# Fitting a minibinder to a nematode bHLH protein

Our target was a basic helix-loop-helix (bHLH) domain-containing protein from the nematode order Rhabditida. Its binding site ran along two helices, offering leucines and isoleucines flanked by polar and charged side chains.

Target sequence: MSEAGLRLNINMRERCRMHDLNEALDDLRAVIPYAHGNSVRKLSKIATLLLAKNHIIMQTNAIEELRQIVQNQQRQLEQLQRSESPLETPEK

The starting minibinder, 92 residues long: SEELRELIEELREVLEEHIEEHQELIEELLEALGDGGPASRAEIQLIERALRASERVVRAIFRILGDEEGGREELREVRRVYREAIREVRRQ

The two are predicted to dock like this:
Amino acid sequence: MSEAGLRLNINMRERCRMHDLNEALDDLRAVIPYAHGNSVRKLSKIATLLLAKNHIIMQTNAIEELRQIVQNQQRQLEQLQRSESPLETPEK
Amino acid sequence: SEELRELIEELREVLEEHIEEHQELIEELLEALGDGGPASRAEIQLIERALRASERVVRAIFRILGDEEGGREELREVRRVYREAIREVRRQ
Repeated sequence: MSEAGLRLNINMRERCRMHDLNEALDDLRAVIPYAHGNSVRKLSKIATLLLAKNHIIMQTNAIEELRQIVQNQQRQLEQLQRSESPLETPEK
Repeated sequence: SEELRELIEELREVLEEHIEEHQELIEELLEALGDGGPASRAEIQLIERALRASERVVRAIFRILGDEEGGREELREVRRVYREAIREVRRQ
């Protein structure tokens, strides 16, 4: 393969990769709350990536908050069950 | 383009740091739900929506990171964890 033919193939692969990147950026814009607002203009590639980074961090915090809520409810249920259970309440 | 590439690498680092934390939090959340906790229907629906939104964002980010061989395997594992978690939440 000539060197000119090799460089042409590299340029075609880079063009296909940029097309796939733009589709992936659009997918990301569709799922991030701040990236699909009321504007008719798309967020820039840079802004989309920055929002995605922040969104990962926010999702971690949101999942942790939900876990704490459920665990607190479970702890309250266990306290109630102890006062109602014959095995946990002394007989006498 | 170099700014974009630097942001993509930064996004990869943030995703890798947080995805393990997501998996640990999801496991703890499912344990709390599975122990017969009194989570309300609204809380269960909120958890399901949060898990679905997170899975979609993570998948879109992996698409941006490209199809490196390790990336595809990691994406499949992450999707499996999210899908199993969503199934368990829906059973509640």

The binder's first helix followed the target from Lys45 to Gln71, while its second covered target Leu21 to Val31 and reached Leu66 and Gln73. Every structure and binding change here was computed, and none was measured. Each candidate was compared with the best design so far, which we will call the reference.

## 1. H22A+I64A+E73R

Binder His22 hydrogen-bonded to target Thr60, and binder Ile64 sat among target Leu21, Ala24, Leu25, Leu28 and Leu49. Glu73, on the binder's third helix, had no steady contact. The model suggested that H22A+I64A+E73R left affinity much lower than before. The binder could not be placed reliably. Two anchors had plausibly gone, although this candidate could not apportion the blame.

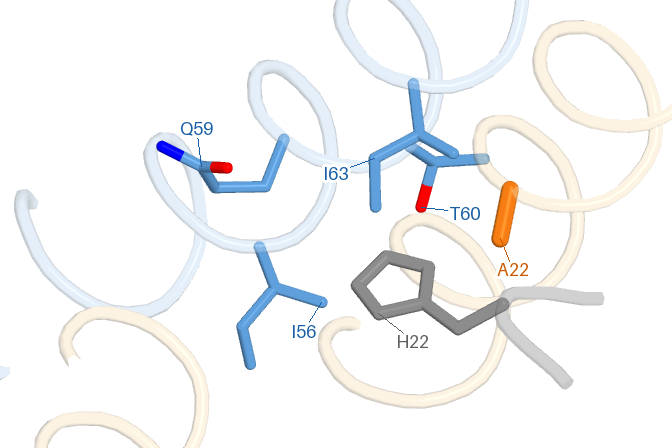
H22A laid onto the earlier pose, with the old side chain gray, the new one orange, and target Ile56, Gln59, Thr60 and Ile63 blue. Only one of the repeated predictions is pictured each time, with dashes for its possible hydrogen bonds; some don't hold up in repeat predictions, and the text doesn't count them.

## 2. I64A

Here I64A came alone, shortening the binder residue in that leucine-rich patch. Per the model, it probably lowered affinity. No dependable pose emerged, but alanine was presumably too small to cover the hydrophobic surface that isoleucine had buried.

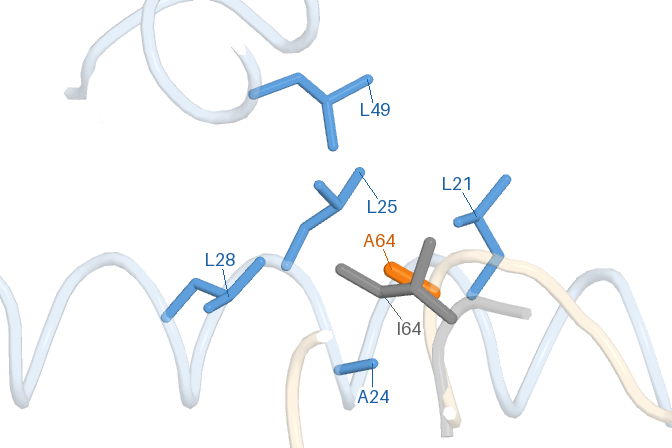
I64A beside target Leu21, Ala24, Leu25, Leu28 and Leu49.

## 3. I61V

Ile61, on the binder's second helix, touched target Leu28 and Ile56. With I61V in place, predicted binding was stronger than for the reference. Valine kept only Ile56, but binder Val14, Ile26 and Leu29 gained target Ile57, Ile63 and Leu66, respectively. Trimming one carbon may have let the first helix settle closer. This became the reference.

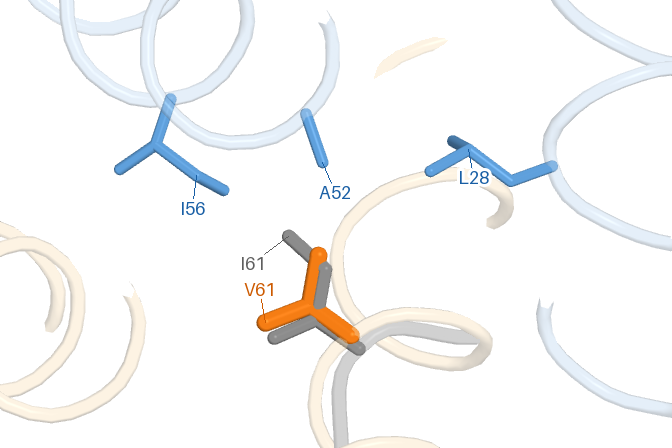
I61V beside target Leu28, Ala52 and Ile56.

## 4. H22N

Binder His22 now hydrogen-bonded to target Thr60 and the Ile56 backbone, and leaned on Gln59. H22N, the prediction indicated, may have rendered the binder far less potent. No convincing pose was found. In this setting, the shorter asparagine perhaps could not match the ring's combination of packing and hydrogen bonds.

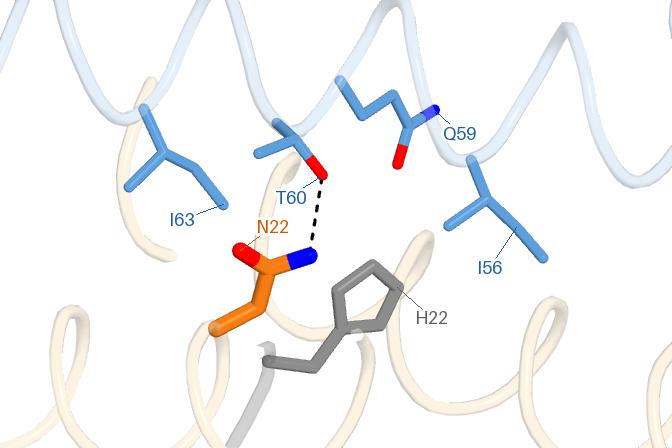
H22N beside target Ile56, Gln59, Thr60 and Ile63.

## 5. L46E+R63I

Binder Leu46 rested on target Leu66, while binder Arg63 touched target Ala24 and formed salt bridges with Glu23 and Asp27. From what the model said, L46E+R63I likely enhanced binding.

Glu46 only grazed Leu66. The new isoleucine lay against target Asp20 and Ala24, with a backbone hydrogen bond to Arg17, and binder Arg56 took up a bridge to Asp27. That exchange may have repaid the losses, though neither substitution was tested alone. Both were carried forward.

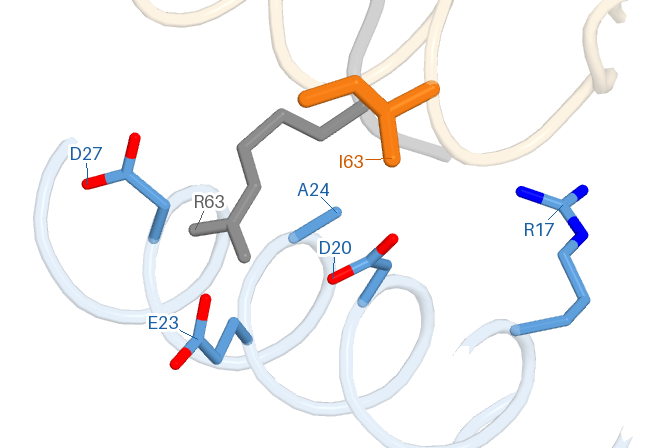
R63I beside target Arg17, Asp20, Glu23, Ala24 and Asp27.

## 6. L7W+R59K

Binder Leu7 nestled against target Ile46, Leu49 and Leu50, and binder Arg59 paired with target Asp27. The model suggested that L7W+R59K left affinity far lower. Tryptophan lost Leu49, lysine held no steady contact, and the backbone hydrogen bonds to target Arg17 disappeared. The bulky ring, the lost salt bridge or both could have been responsible.

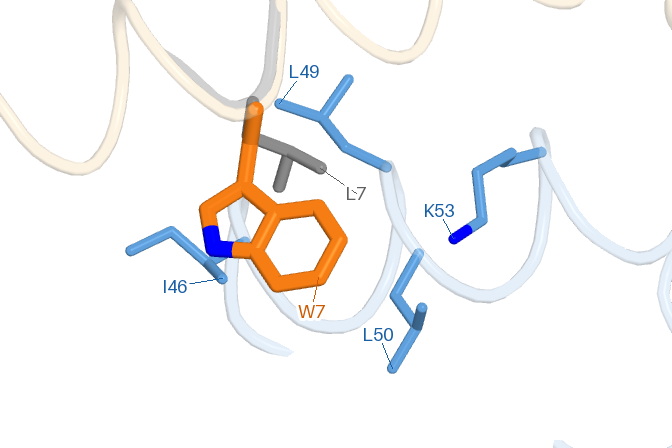
L7W beside target Ile46, Leu49, Leu50 and Lys53.

## 7. A60M+I64Q

Binder Ala60 lay against target Ala24 and Leu28, one turn from binder Ile64 in its leucine-rich patch. Per the model, A60M+I64Q probably cut affinity sharply. The pose was uncertain, so we can only infer that methionine crowded a tight spot or that glutamine was too polar for the patch.

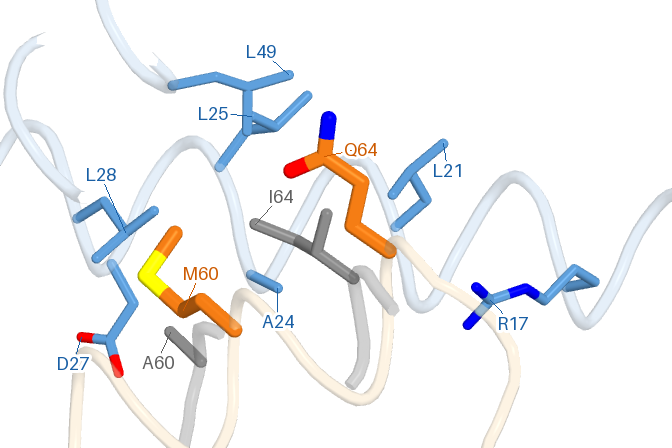
A60M+I64Q laid onto the earlier pose, near target Leu21, Ala24, Leu25 and Leu28.

## 8. H22N+A39L+V81L

Binder His22 held target Ile56, Gln59 and Thr60. Ala39, in a binder loop, brushed target Gln73, and binder Val81 had no steady contact. With H22N+A39L+V81L in place, computed binding was much weaker than for the reference.

Asn22 kept a hydrogen bond to Thr60, and Leu39 reached target Val70. However, binder Leu15, Leu25 and Ile26 lost target Ile56, Thr60 and Ile63, respectively. A looser first helix may have outweighed the new packing elsewhere.

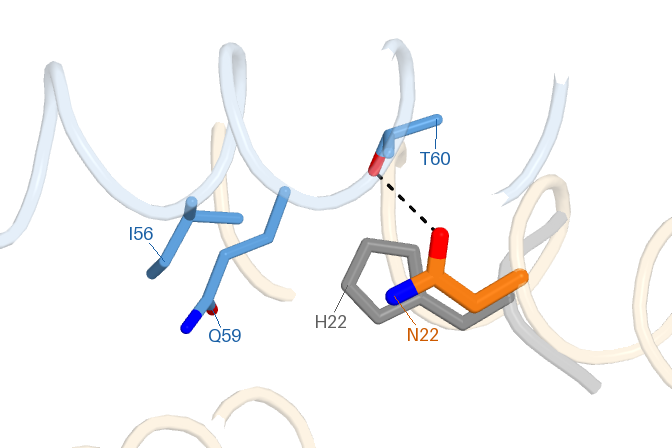
H22N beside target Ile56, Gln59 and Thr60.

## 9. L25M

Leu25, on the binder's first helix, touched target Thr60, Ile63 and Glu64. In the model, L25M may have made the binder far less potent. Methionine kept the same partners, while binder Leu15 lost target Ile56 and binder Leu29 lost target Arg67. The longer side chain perhaps nudged the helix, but the contacts did not fully explain so large a drop.

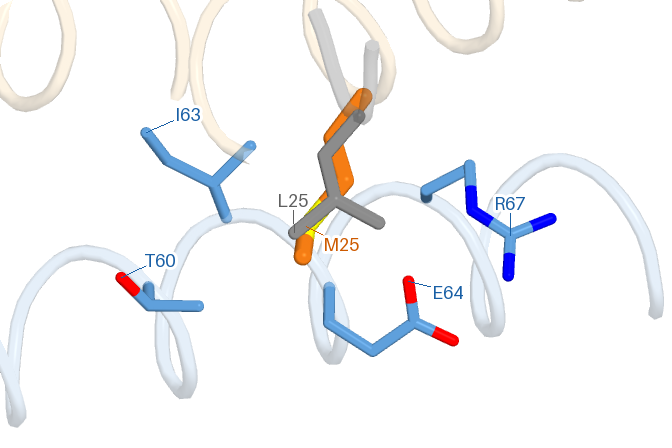
L25M beside target Thr60, Ile63, Glu64 and Arg67.

## 10. E21L+E43I

Binder Glu21 rested on target Thr60, close to the like charge of Glu64, and binder Glu43 hydrogen-bonded to target Gln73. From what the model said, E21L+E43I likely diminished binding greatly. No reliable complex emerged. Isoleucine's side chain cannot hydrogen-bond, which may have cost more than any relief from repulsion.

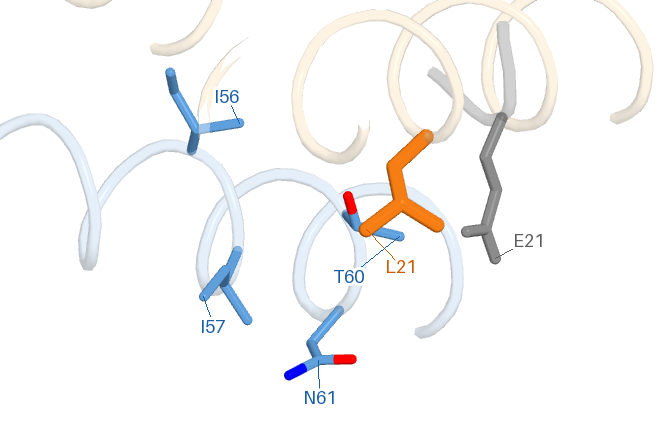
E21L laid onto the earlier pose, near target Ile56, Ile57, Thr60 and Asn61.

## 11. H22N+A39L+I63R

Binder His22 still engaged target Ile56, Gln59 and Thr60, binder Ala39 skimmed target Gln73, and binder Ile63 met target Arg17, Asp20 and Ala24. The model suggested that H22N+A39L+I63R left affinity higher than before.

The pose shifted. Asn22 now lay against target Ile63, Leu39 covered target Val70 and Gln73, and the restored Arg63 bridged target Glu23 and Asp27. Notice that candidate 4 also had Asn22 with Arg63, and candidate 8 had Asn22 with Leu39. The benefit therefore seemed to depend on the combination, perhaps because holds at both ends supported a new seating. This became the reference.

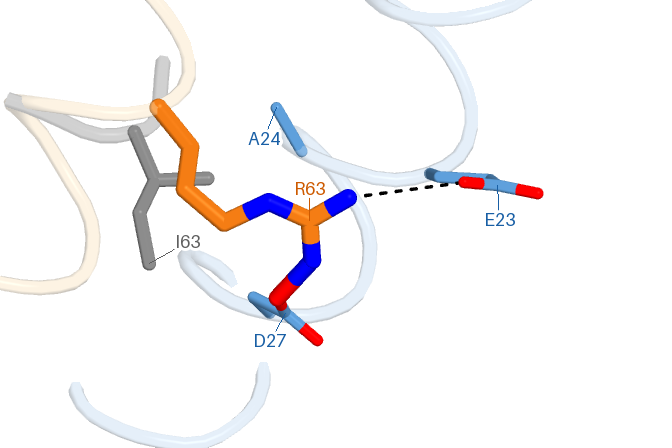
I63R with the old binder laid onto the new pose, near target Glu23, Ala24 and Asp27.

## 12. E43I+I64A

Binder Glu43 touched target Ile69 and hydrogen-bonded to Gln73, while binder Ile64 covered target Leu21, Ala24 and Leu28. Per the model, E43I+I64A probably reduced affinity. Ile43 kept Ile69 without the hydrogen bond, Ala64 scarcely reached its patch, and neighbouring Arg63 lost packing. As in candidate 2, an underfilled patch plausibly contributed.

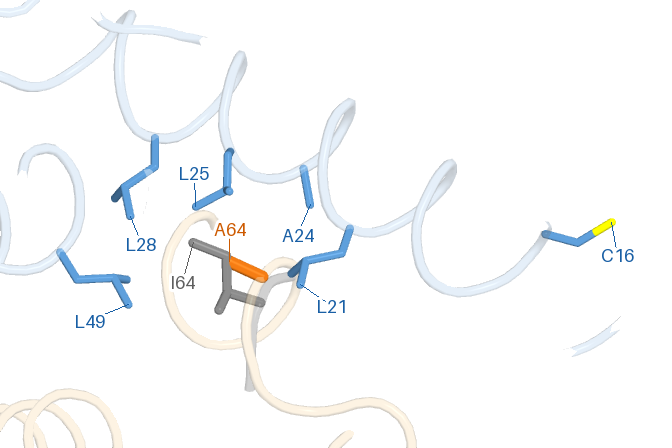
I64A beside target Leu21, Ala24, Leu25 and Leu28.

## 13. E31R+D67K

Neither Glu31, on the binder's first helix, nor its loop residue Asp67 had a steady target partner. With E31R+D67K in place, predicted binding was far weaker. The new residues found no partners either, and the pose shifted. Direct contacts did not explain this, though the added positive charge might have been unwelcome near the target's arginines.

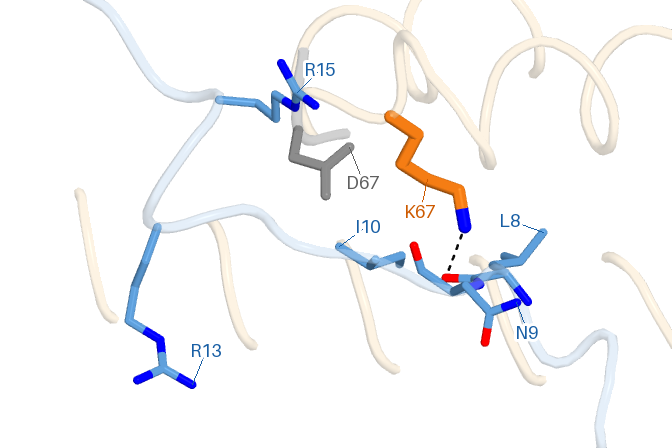
D67K with target Leu8, Asn9, Ile10, Arg13 and Arg15.

## 14. H18F+P38E+A53D

Binder His18 touched target Ile56 and Gln59 and hydrogen-bonded to Thr60. Binder Pro38 rested on target Gln73, Gln74 and Leu77, and binder Ala53 grazed Gln59. By the model's estimate, H18F+P38E+A53D may have rendered the binder much less potent.

In a shifted pose, Phe18 packed without the hydrogen bond, Glu38 made only a backbone hydrogen bond to Gln73, and Asp53 put a charge against the target's hydrophobic Val31. Any of these could have hurt.

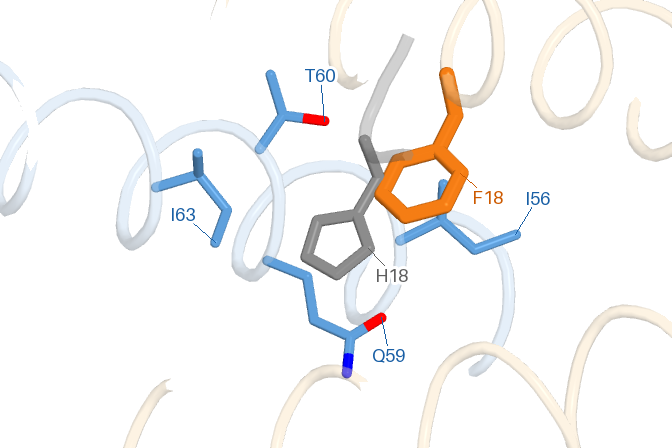
H18F beside target Ile56, Gln59, Thr60 and Ile63.

## 15. L29W+S54Q

Binder Leu29 and Ser54 made only glancing contact with target Val70 and Gln59, respectively. From what the model said, L29W+S54Q likely weakened binding severely. The binder had no dependable placement. Both replacements were larger, so light contact may not have meant spare room.

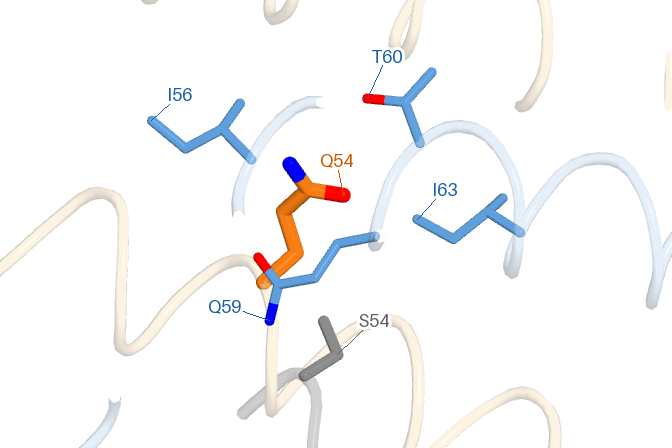
S54Q beside target Ile56, Gln59, Thr60 and Ile63.

## 16. F62D

Phe62, on the binder's second helix, had no lasting target contact. The model suggested that F62D left affinity far lower. Aspartate formed a salt bridge with target Lys53, but in a different pose. Phenylalanine probably supported the binder's own core, where a charge could have disturbed the arrangement of the helices.

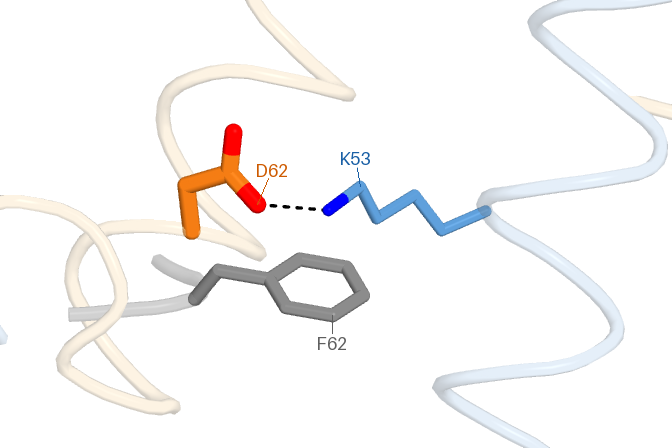
F62D with the old binder laid onto the new pose, near target Lys53.

## 17. P38D+L39S+I64A

Binder Pro38 and Leu39 together covered target Val70, Gln73, Gln74 and Leu77, while binder Ile64 occupied the patch around target Leu21. Per the model, P38D+L39S+I64A probably lowered affinity steeply. No trustworthy pose remained, plausibly because hydrophobic packing had been stripped from both ends of the interface.

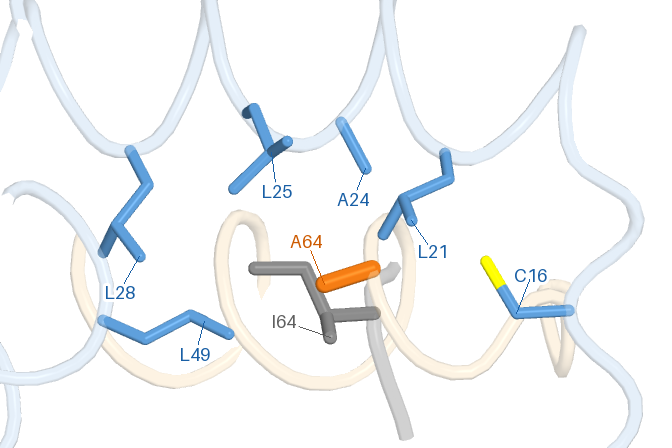
I64A laid onto the earlier pose, near target Leu21, Ala24, Leu25 and Leu28.

## 18. E27I+E43I+E46L

Binder Glu27 had no steady partner, Glu43 engaged target Ile69 and Gln73, and binder Glu46 lay on target Leu66. With E27I+E43I+E46L in place, modelled binding was much weaker than for the reference. There was no reliable pose to interpret. Losing the Gln73 hydrogen bond may have mattered, as may trading negative charge for greasy surface.

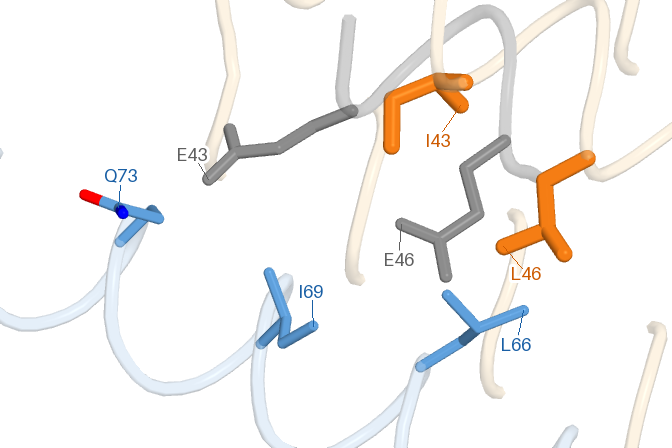
E43I+E46L laid onto the earlier pose, near target Leu66, Ile69 and Gln73.

## What this target wanted

The best design was candidate 11, which differed from the start by H22N+A39L+L46E+I61V. It was predicted to bind far better than the starting binder, through a confidently modelled interface.

Final sequence: SEELRELIEELREVLEEHIEENQELIEELLEALGDGGPLSRAEIQEIERALRASERVVRAVFRILGDEEGGREELREVRRVYREAIREVRRQ

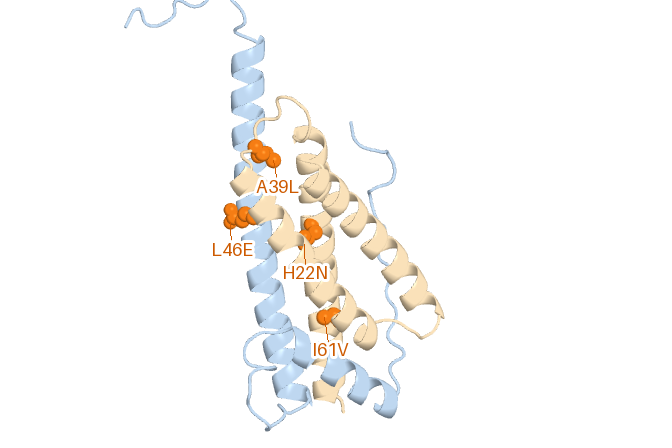
The final complex, with the target pale blue, the binder pale orange, and side chains that differ from the start as orange spheres.

The predictions favored a closely fitted aliphatic face. Binder Leu4, Leu7, Leu11 and Val14 covered the target from Ile46 to Ile57, and binder Leu25 sat by target Ile63 and Leu66. On the binder's second helix, they favored a substantial hydrophobic residue at 64 for the patch around target Leu21, and valine over isoleucine at 61, with a small alanine retained at 60. The binder's Pro38 and Leu39 closed the other end, over target Val70 to Leu77.

Around that face, the favored design offered polar partners: binder Glu10 for target Lys53, His18 for Thr60, Glu21 and Glu28 for Arg67, Glu43 for Gln73, and Arg63 for Glu23 and Asp27. These pairings were not tested singly, and binder Asn22 was favored only in its final combination.

The predictions argued against shrinking binder Ile64, putting methionine at 25, or replacing Phe62 with an acid. Less certainly, since the substitutions came in groups, they disfavored extra bulk at binder positions 7, 29, 54 and 60, isoleucine at 43, and swapping acidic residues outside the interface for basic or hydrophobic ones.